The starting design is a 67-residue minibinder that rests two helices and an N-terminal loop against its target, a DUF4352 domain-containing protein from Sphingobacterium.

Target sequence: MKKVLCGLSFILFTHLAFAQEIDTTAILVDEIQVDIKQVGLSAKGDTATVDLFLISYQRNPREFKLNTYATQVGDSKGNYHLYDSMKMGKVLVLLADRQNYLHYFMEEDVPVPLQIKVATWTKDRGKPTYLKLVFEDSKEEGKYLEKIVQL

Starting binder sequence: QRSFPLLSPEEAPPFIEEAVRLLQELRRRIGPSPEVEEEFAASVRMYLPQEAREEFDRLVRERLAAQ

Folding the sequences together gives this model.
Amino acid sequence: MKKVLCGLSFILFTHLAFAQEIDTTAILVDEIQVDIKQVGLSAKGDTATVDLFLISYQRNPREFKLNTYATQVGDSKGNYHLYDSMKMGKVLVLLADRQNYLHYFMEEDVPVPLQIKVATWTKDRGKPTYLKLVFEDSKEEGKYLEKIVQL
Amino acid sequence: QRSFPLLSPEEAPPFIEEAVRLLQELRRRIGPSPEVEEEFAASVRMYLPQEAREEFDRLVRERLAAQ
Repeated sequence: MKKVLCGLSFILFTHLAFAQEIDTTAILVDEIQVDIKQVGLSAKGDTATVDLFLISYQRNPREFKLNTYATQVGDSKGNYHLYDSMKMGKVLVLLADRQNYLHYFMEEDVPVPLQIKVATWTKDRGKPTYLKLVFEDSKEEGKYLEKIVQL
Repeated sequence: QRSFPLLSPEEAPPFIEEAVRLLQELRRRIGPSPEVEEEFAASVRMYLPQEAREEFDRLVRERLAAQ
């Protein structure tokens, strides 16, 4: 249980900031693959939408527990923003629902759509650039993992 | 592999400022809720070494009390 490599994710994040050729979406965290489907802004630029597919390669079906408050969308200036809505498959969570978690049962190799909307977007933020994806470790209840997805 | 990477002492202060801003925004958007605010704060503390957690908790108390 002792974790002495504090900052390993920071080191990878720092290297990604300096070497933009690295595709961090190909690195699996807890056997979750993230495929970017679409990222865009509404016509008025007041709503950012991040569309992804999540794919579990675990051999057994697993519960996926997304931390909705820690999962945040980063703008082109490096600032992060809370969601207004998250939809994973048919499971919809609104910020107003006051639910810290989204739960979804994933089967091996079955893509699940995840859509995150930020309705408080402004054009000066540029396009959505990063997603901080935070979810519970499938192997240890109460422990969380982070994947920085470059959009 | 760590469950969650801890920020260095140099990285923590700007992260804490952003986290407090987001917590204040959360309260503005959904109203005061001690349970929700604690769950958000717990998510922030996952990134922070112990000494930075104390500073984060202090700023939350100070700034949310003024809100």

In binder helix 1, Glu18 and Arg21 hydrogen-bond to the backbone of target Tyr80, Arg29 pairs with target Asp84, and Leu26 and Ile30 meet the surface around target Leu95. In helix 2, Val36, Glu39 and Phe40 gather around target Tyr69, while Ser43, Met46 and Tyr47 reach target Asn67, Tyr144 and Glu146, respectively. The binder's loop lays Phe4 across the strands bearing target Val134 and Tyr144.

All structures and binding outcomes here come from computational prediction, not measurement. Each step mutates the binder and is compared with the baseline, the best design up to that point.

## Step 1: Ile30→Asn

Swapping in Ile30→Asn is predicted to leave a far weaker binder. Isoleucine sits against target Leu95 and Arg98, with a backbone hydrogen bond to the latter, whereas the variant cannot be placed reliably. A polar amide is probably a poor substitute for hydrocarbon beside the target's leucine.

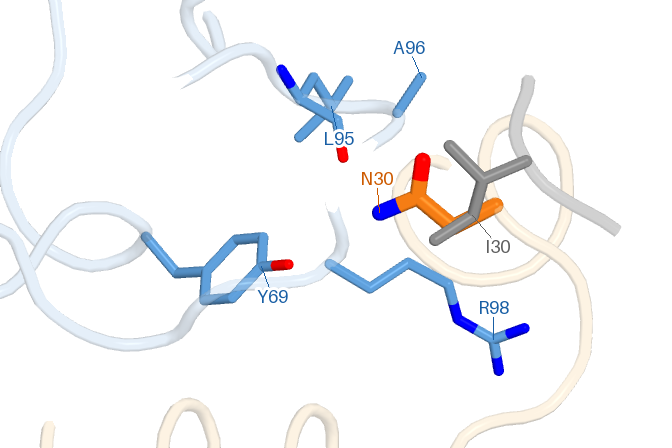
Ile30→Asn, with the old side chain in gray, the new one in orange, and target Tyr69, Leu95, Ala96 and Arg98 in blue. These views use one predicted model apiece and draw its polar contacts as dashes; the text counts only contacts that most of the models share.

## Step 2: Glu39→Ala

For Glu39→Ala, the computed verdict is stabilizing for binding, and the variant becomes the baseline. Alanine keeps contact with target Tyr69 and Asn100 but gives up the hydrogen bond to Asn100. The binder shifts, and its Ser43 exchanges a hydrogen bond to target Asn67 for contact with target Ala70. Removing a partly buried charge may outweigh the lost bonds.

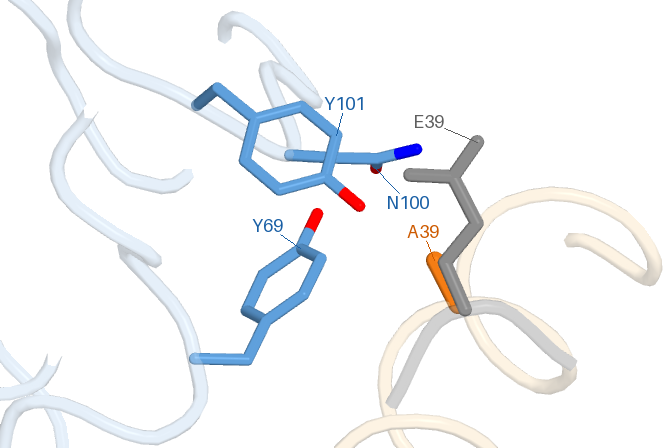
Glu39→Ala beside target Tyr69, Asn100 and Tyr101.

## Step 3: Leu26→Ile

After Leu26→Ile, the predicted affinity is much lower. Leucine nestles against target Leu82 and Leu95, and with isoleucine no dependable binding mode emerges. Since both side chains are hydrophobic and equal in size, the difference likely lies in shape, as isoleucine branches closer to the helix backbone.

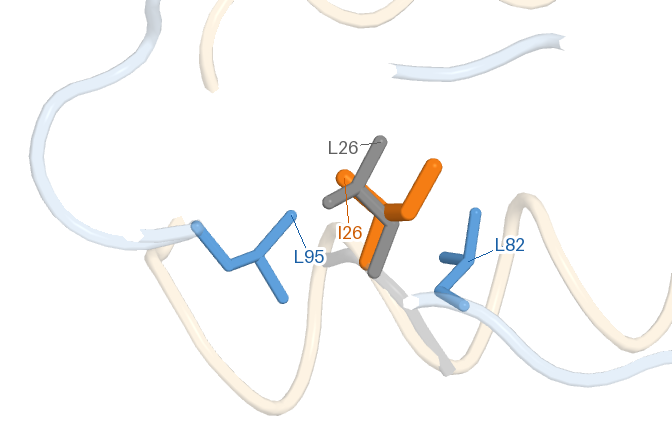
Leu26→Ile with target Leu82 and Leu95.

## Step 4: Ser43→Val

Ser43→Val, applied to the baseline, yields a far looser binder in the prediction. Both residues touch target Ala70. Elsewhere, binder Phe40 loses target Leu82, while binder Arg21 and Leu26 gain contacts with target Tyr80 and Tyr69, respectively. The bulkier, branched valine may disturb the seating of helix 2, though the contacts do not explain so large a loss.

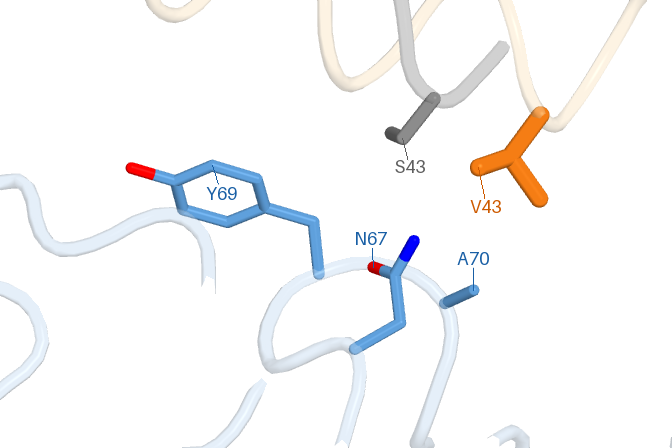
Ser43→Val near target Asn67, Tyr69 and Ala70.

## Step 5: Phe4→Arg

Relative to the baseline, Phe4→Arg is expected to bind far worse. The phenyl ring spans target Val134, Tyr144, Leu145 and Glu146, whereas arginine retains only Glu146, forming a salt bridge. The binder also moves, and its Pro5 and Ser43 lose contacts. The new charge pair apparently cannot repay the loss of broad nonpolar packing.

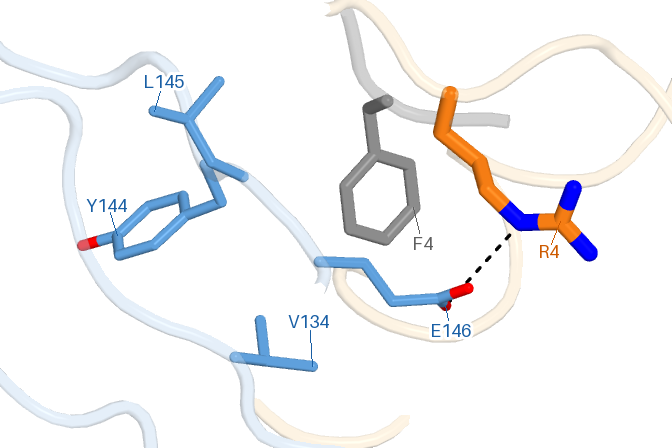
Phe4→Arg with target Val134, Tyr144, Leu145 and Glu146.

## Step 6: Glu18→Val

If Glu18→Val is tested, it is predicted to fall far behind the baseline. In this baseline, glutamate only grazes target Asn79 and Tyr80, yet the valine variant has no well-defined placement. Such light contacts do not account for the drop, although valine's poor fit to helices and lack of a polar group may contribute.

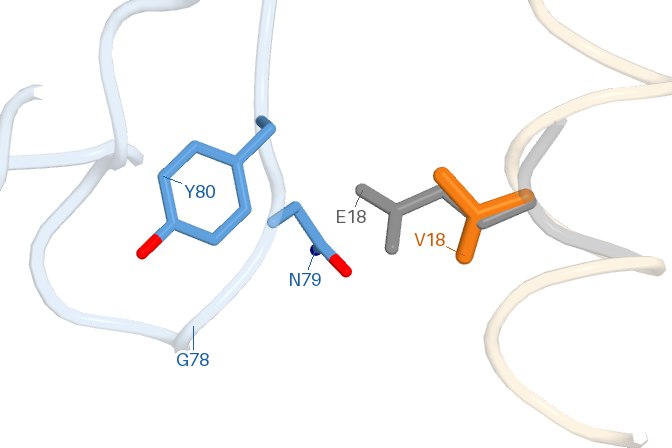
Glu18→Val laid onto the earlier design's pose, with target Gly78, Asn79 and Tyr80.

## Step 7: Glu18→Met + Met46→Tyr

Introducing Glu18→Met + Met46→Tyr leaves a much weaker predicted binder. Before the change, Glu18 lies lightly against target Asn79 and Tyr80, and Met46 rests on target Tyr144; afterward, the complex is too uncertain to read. Either the loss of polarity at 18 or the rigid ring at 46 could be responsible.

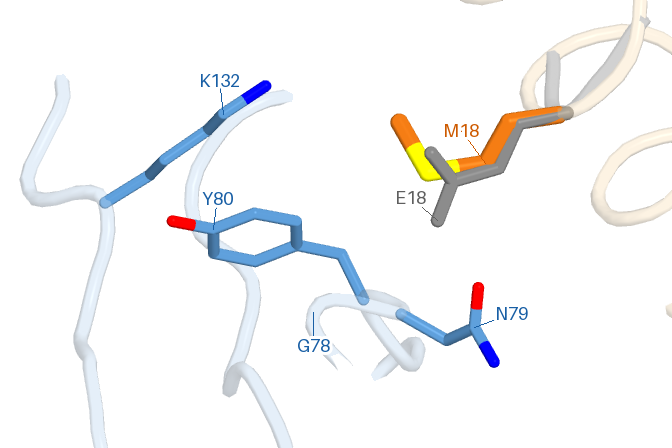
Glu18→Met superimposed on the earlier design's pose, near target Gly78, Asn79, Tyr80 and Lys132.

## Step 8: Arg29→Asp

The mutation Arg29→Asp is computed to be strongly destabilizing for binding. Arginine forms a salt bridge with target Asp84 and leans on target Leu95, while the variant finds no convincing position. Aspartate presumably brings a repelling charge toward that carboxylate and is too short to replace the packing.

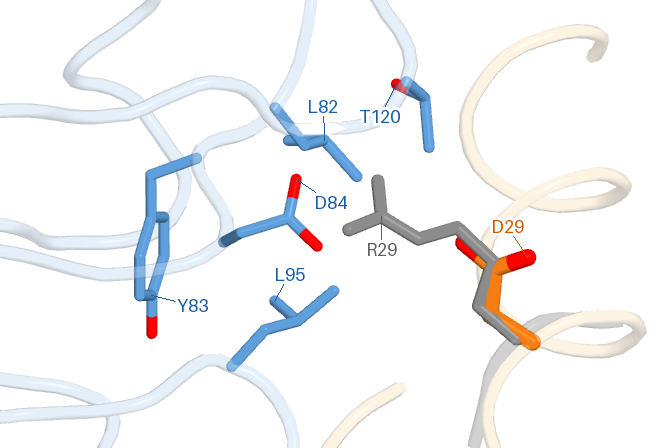
Arg29→Asp laid onto the earlier design's pose, with target Leu82, Asp84 and Leu95.

## Step 9: Gly31→Gln + Met46→Tyr

After Gly31→Gln + Met46→Tyr, the modelled affinity is far lower. In the baseline, loop residue Gly31 brushes target Arg98 and Met46 contacts target Tyr144; the variant's contacts cannot be assigned with confidence. Binder Tyr46 is shared with step 7, which casts suspicion on it, but losing glycine's flexibility could also strain the loop.

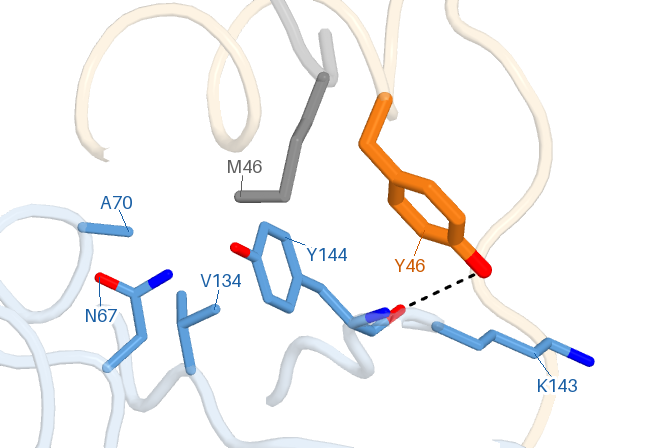
Met46→Tyr among target Asn67, Ala70, Val134 and Tyr144.

## Step 10: Glu18→Gln

Applied to the baseline, Glu18→Gln yields a tighter predicted binder and is carried forward with Ala39. Where glutamate hardly meets target Asn79 and Tyr80, glutamine lies against both and hydrogen-bonds to the Tyr80 backbone. Binder Leu22 also gains contact with that tyrosine. A neutral amide, able to donate and accept hydrogen bonds, probably settles against this strand more easily than a carboxylate.

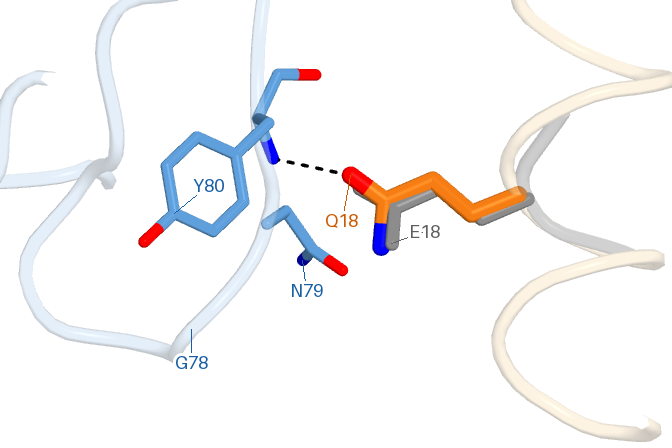
Glu18→Gln beside target Gly78, Asn79 and Tyr80.

## Step 11: Phe4→Tyr + Met46→Gln

Compared with the new baseline, Phe4→Tyr + Met46→Gln is expected to bind much worse. Tyrosine keeps the ring's contacts with target Val134, Leu145 and Glu146 and adds target Tyr144, which glutamine touches as methionine does. Binder Ser43 loses target Ala70. These modest differences leave the result largely unexplained; added polarity at either position may be costly.

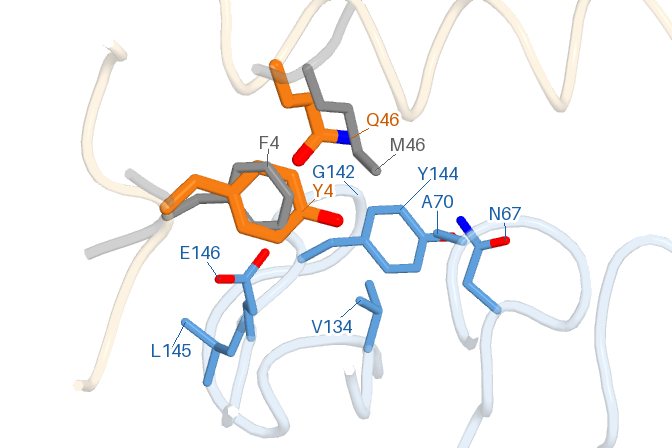
Phe4→Tyr + Met46→Gln with target Ala70, Val134, Tyr144, Leu145 and Glu146.

## Step 12: Arg2→Ile

If tested, Arg2→Ile is predicted to come out about level with the baseline, and it is not retained. Arginine's contact with target Val29 gives way to a glancing approach to target Leu145, suggesting that this loop position contributes little.

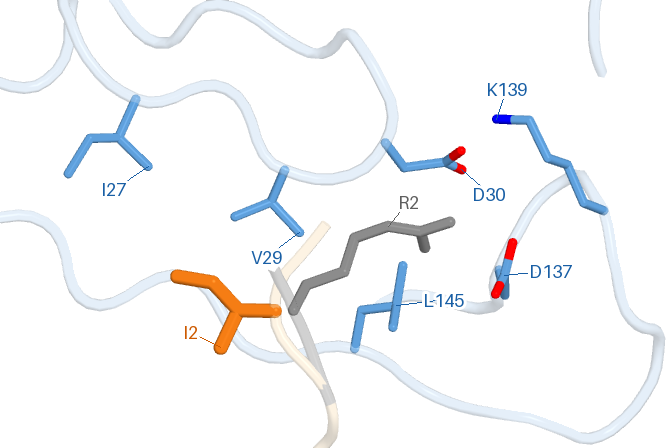
Arg2→Ile near target Val29, Asp137 and Leu145.

## Step 13: Ala19→Gln + Ser33→Asp

Swapping in Ala19→Gln + Ser33→Asp is predicted to give a stronger binder, which becomes the baseline. Ala19 has no persistent partner, but the longer glutamine reaches target Gln72 with a hydrogen bond. In the loop between the helices, aspartate turns serine's marginal contact with target Arg98 into a salt bridge. Both interactions plausibly help, but their contributions cannot be separated.

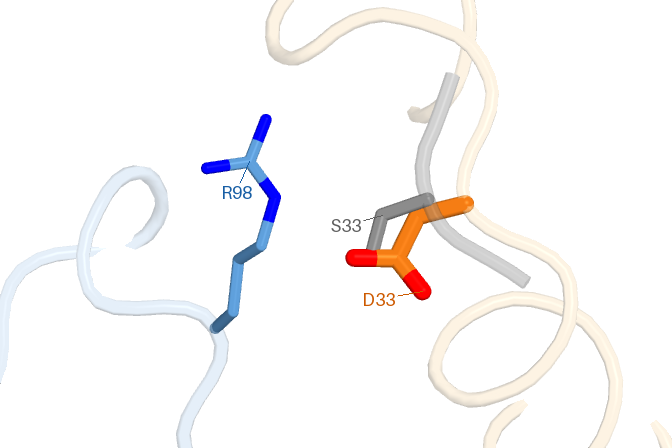
Ser33→Asp with target Arg98.

## Step 14: Glu11→Arg

The computed verdict on Glu11→Arg is roughly neutral for binding, so the baseline stands. Neither side chain engages the target consistently, which may explain why a charge reversal is tolerated. Binder Gln18 gains a hydrogen bond to target Asn79 without evident benefit.

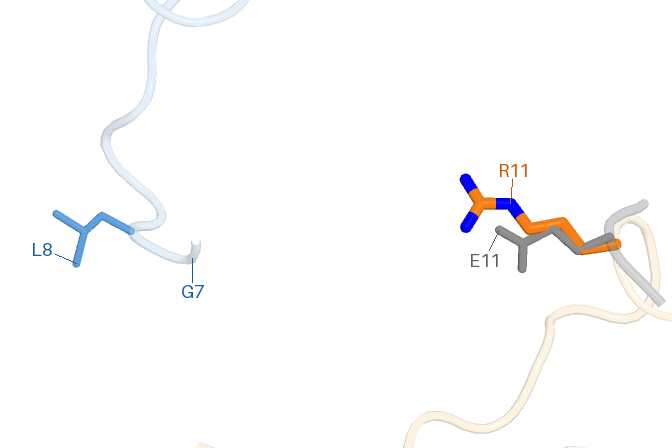
Glu11→Arg shown with target Gly7 and Leu8.

## Step 15: Gln1→Asp

After Gln1→Asp, the predicted affinity is essentially the same, and glutamine stays. The binder's first residue makes no lasting target contact in either form, so the added charge probably remains in solvent.

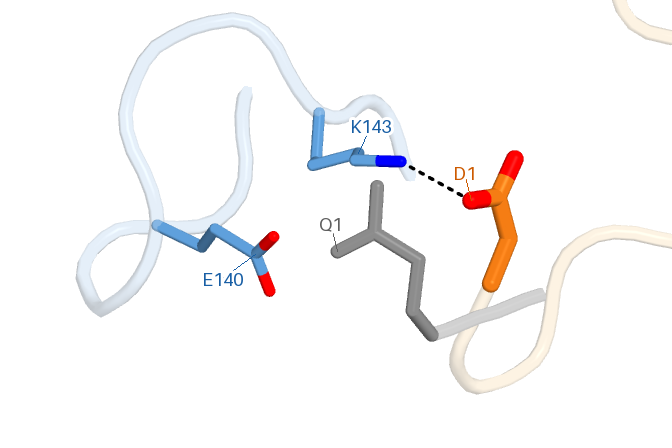
Gln1→Asp shown with target Glu140 and Lys143.

## Step 16: Leu22→Met

Leu22→Met yields a binder modelled as about equivalent to the baseline and is not adopted. Methionine preserves leucine's contacts with target Tyr80 and Leu82 and extends to target Gln72 and His81, while binder Arg29 loses its packing against target Leu95. The gains and the loss may offset each other.

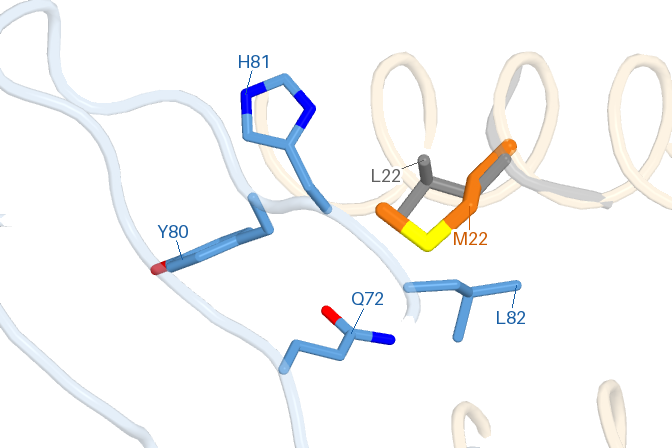
Leu22→Met among target Gln72, Tyr80, His81 and Leu82.

## Step 17: Gln18→Glu + Leu22→Gln

Relative to the baseline, Gln18→Glu + Leu22→Gln is expected to bind worse. Glutamate keeps the interactions with target Tyr80 but loses target Asn79. Glutamine at 22 trades packing against target Tyr80 and Leu82 for hydrogen bonds to target Gln72 and the Tyr80 backbone. New contacts from binder Arg2 to target Asp137 and Leu145 do not compensate. Reversing step 10 is a likely cost, so the effect of position 22 alone is uncertain.

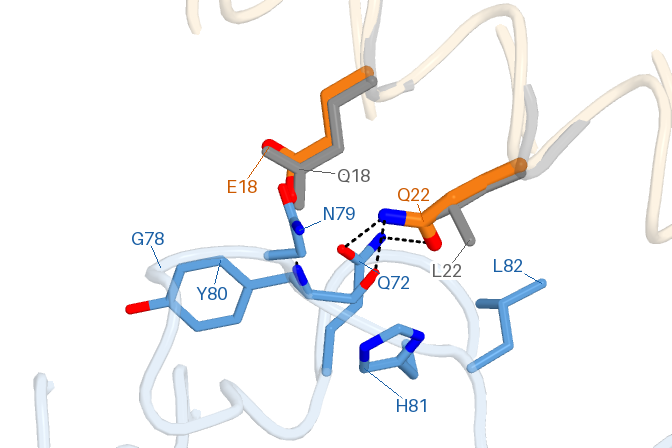
Gln18→Glu + Leu22→Gln with target Gln72, Asn79, Tyr80 and Leu82.

## Step 18: Leu22→Glu + Arg29→Glu

If Leu22→Glu + Arg29→Glu is tested, it is predicted to finish behind the baseline. Position 22 exchanges its packing against target Tyr80 and Leu82 for contact with target His81 and a hydrogen bond to the Leu82 backbone. Position 29 still touches target Leu95 but now puts a negative charge beside its former salt-bridge partner, target Asp84. Repulsion would agree with step 8, although either mutation may contribute.

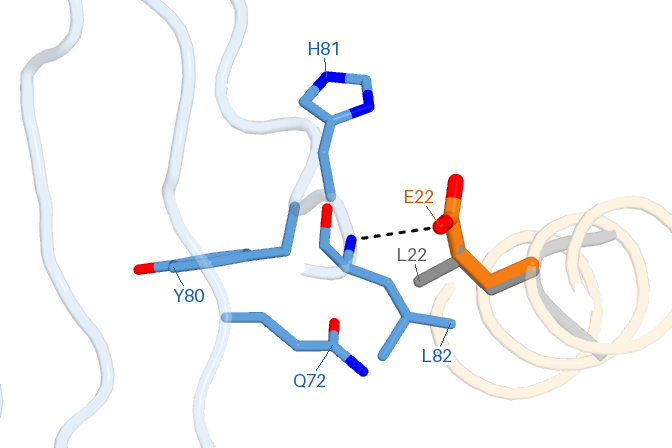
Leu22→Glu beside target Gln72, Tyr80, His81 and Leu82.

## Step 19: Gln1→Tyr

Swapping in Gln1→Tyr is expected to leave an about equally good binder, and the baseline is unchanged. Glutamine has no stable contact and tyrosine only skims target Lys143, consistent with a terminus outside the main interface.

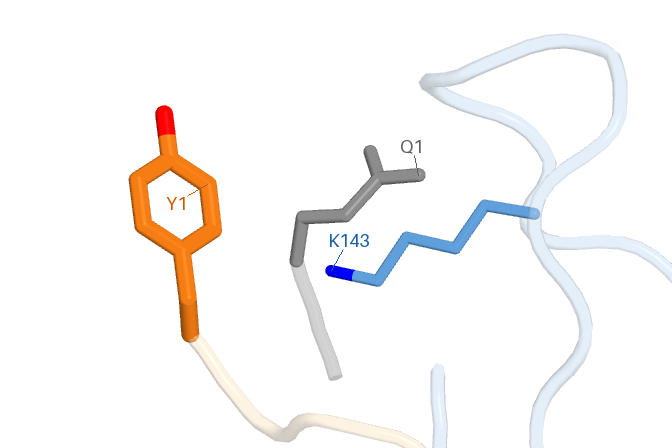
Gln1→Tyr near target Lys143, with the old binder laid onto the new pose.

## The best design and the target's preferences

The best design is that of step 13, carrying Glu18→Gln + Ala19→Gln + Ser33→Asp + Glu39→Ala. It is predicted to bind far better than the starting design, and its interface is modelled with confidence.

Final binder sequence: QRSFPLLSPEEAPPFIEQQVRLLQELRRRIGPDPEVEEAFAASVRMYLPQEAREEFDRLVRERLAAQ

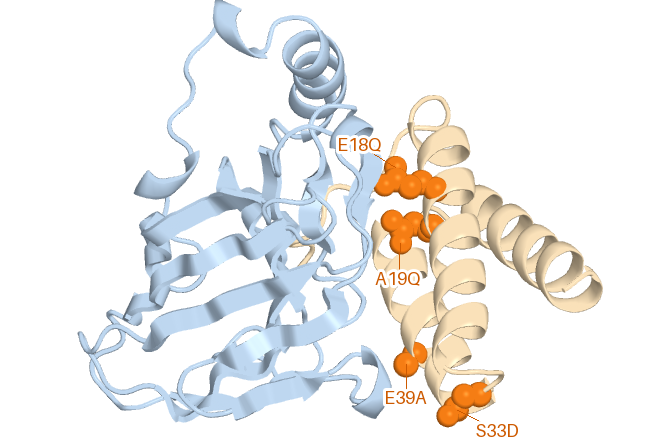
The whole final complex, with the target in pale blue, the binder in pale orange and side chains that differ from the start as orange spheres.

The predictions favor a binder with well-fitted nonpolar side chains along the target's strands and short helix. These are leucine or methionine at 22 against target Tyr80 and Leu82, Leu26 and Ile30 around target Leu95, and Phe4 and Met46 by target Tyr144. The evidence for Met46 comes only from paired mutations. Helix 2 does best with small residues at 39 and 43, alanine facing target Tyr69 and serine facing target Ala70. Binder Val36, Phe40 and Tyr47 also line the interface but are never varied.

Around this packing, the predictions favor matched polar partners: binder Gln18 for the backbone of target Tyr80, binder Arg29 for target Asp84 and, taken together, binder Gln19 and Asp33 for target Gln72 and Arg98. They disfavor acidic residues at 29, asparagine at 30, arginine at 4, and side chains that branch next to the backbone at 18, 26 and 43. The mutations at binder positions 1, 2 and 11 make little predicted difference.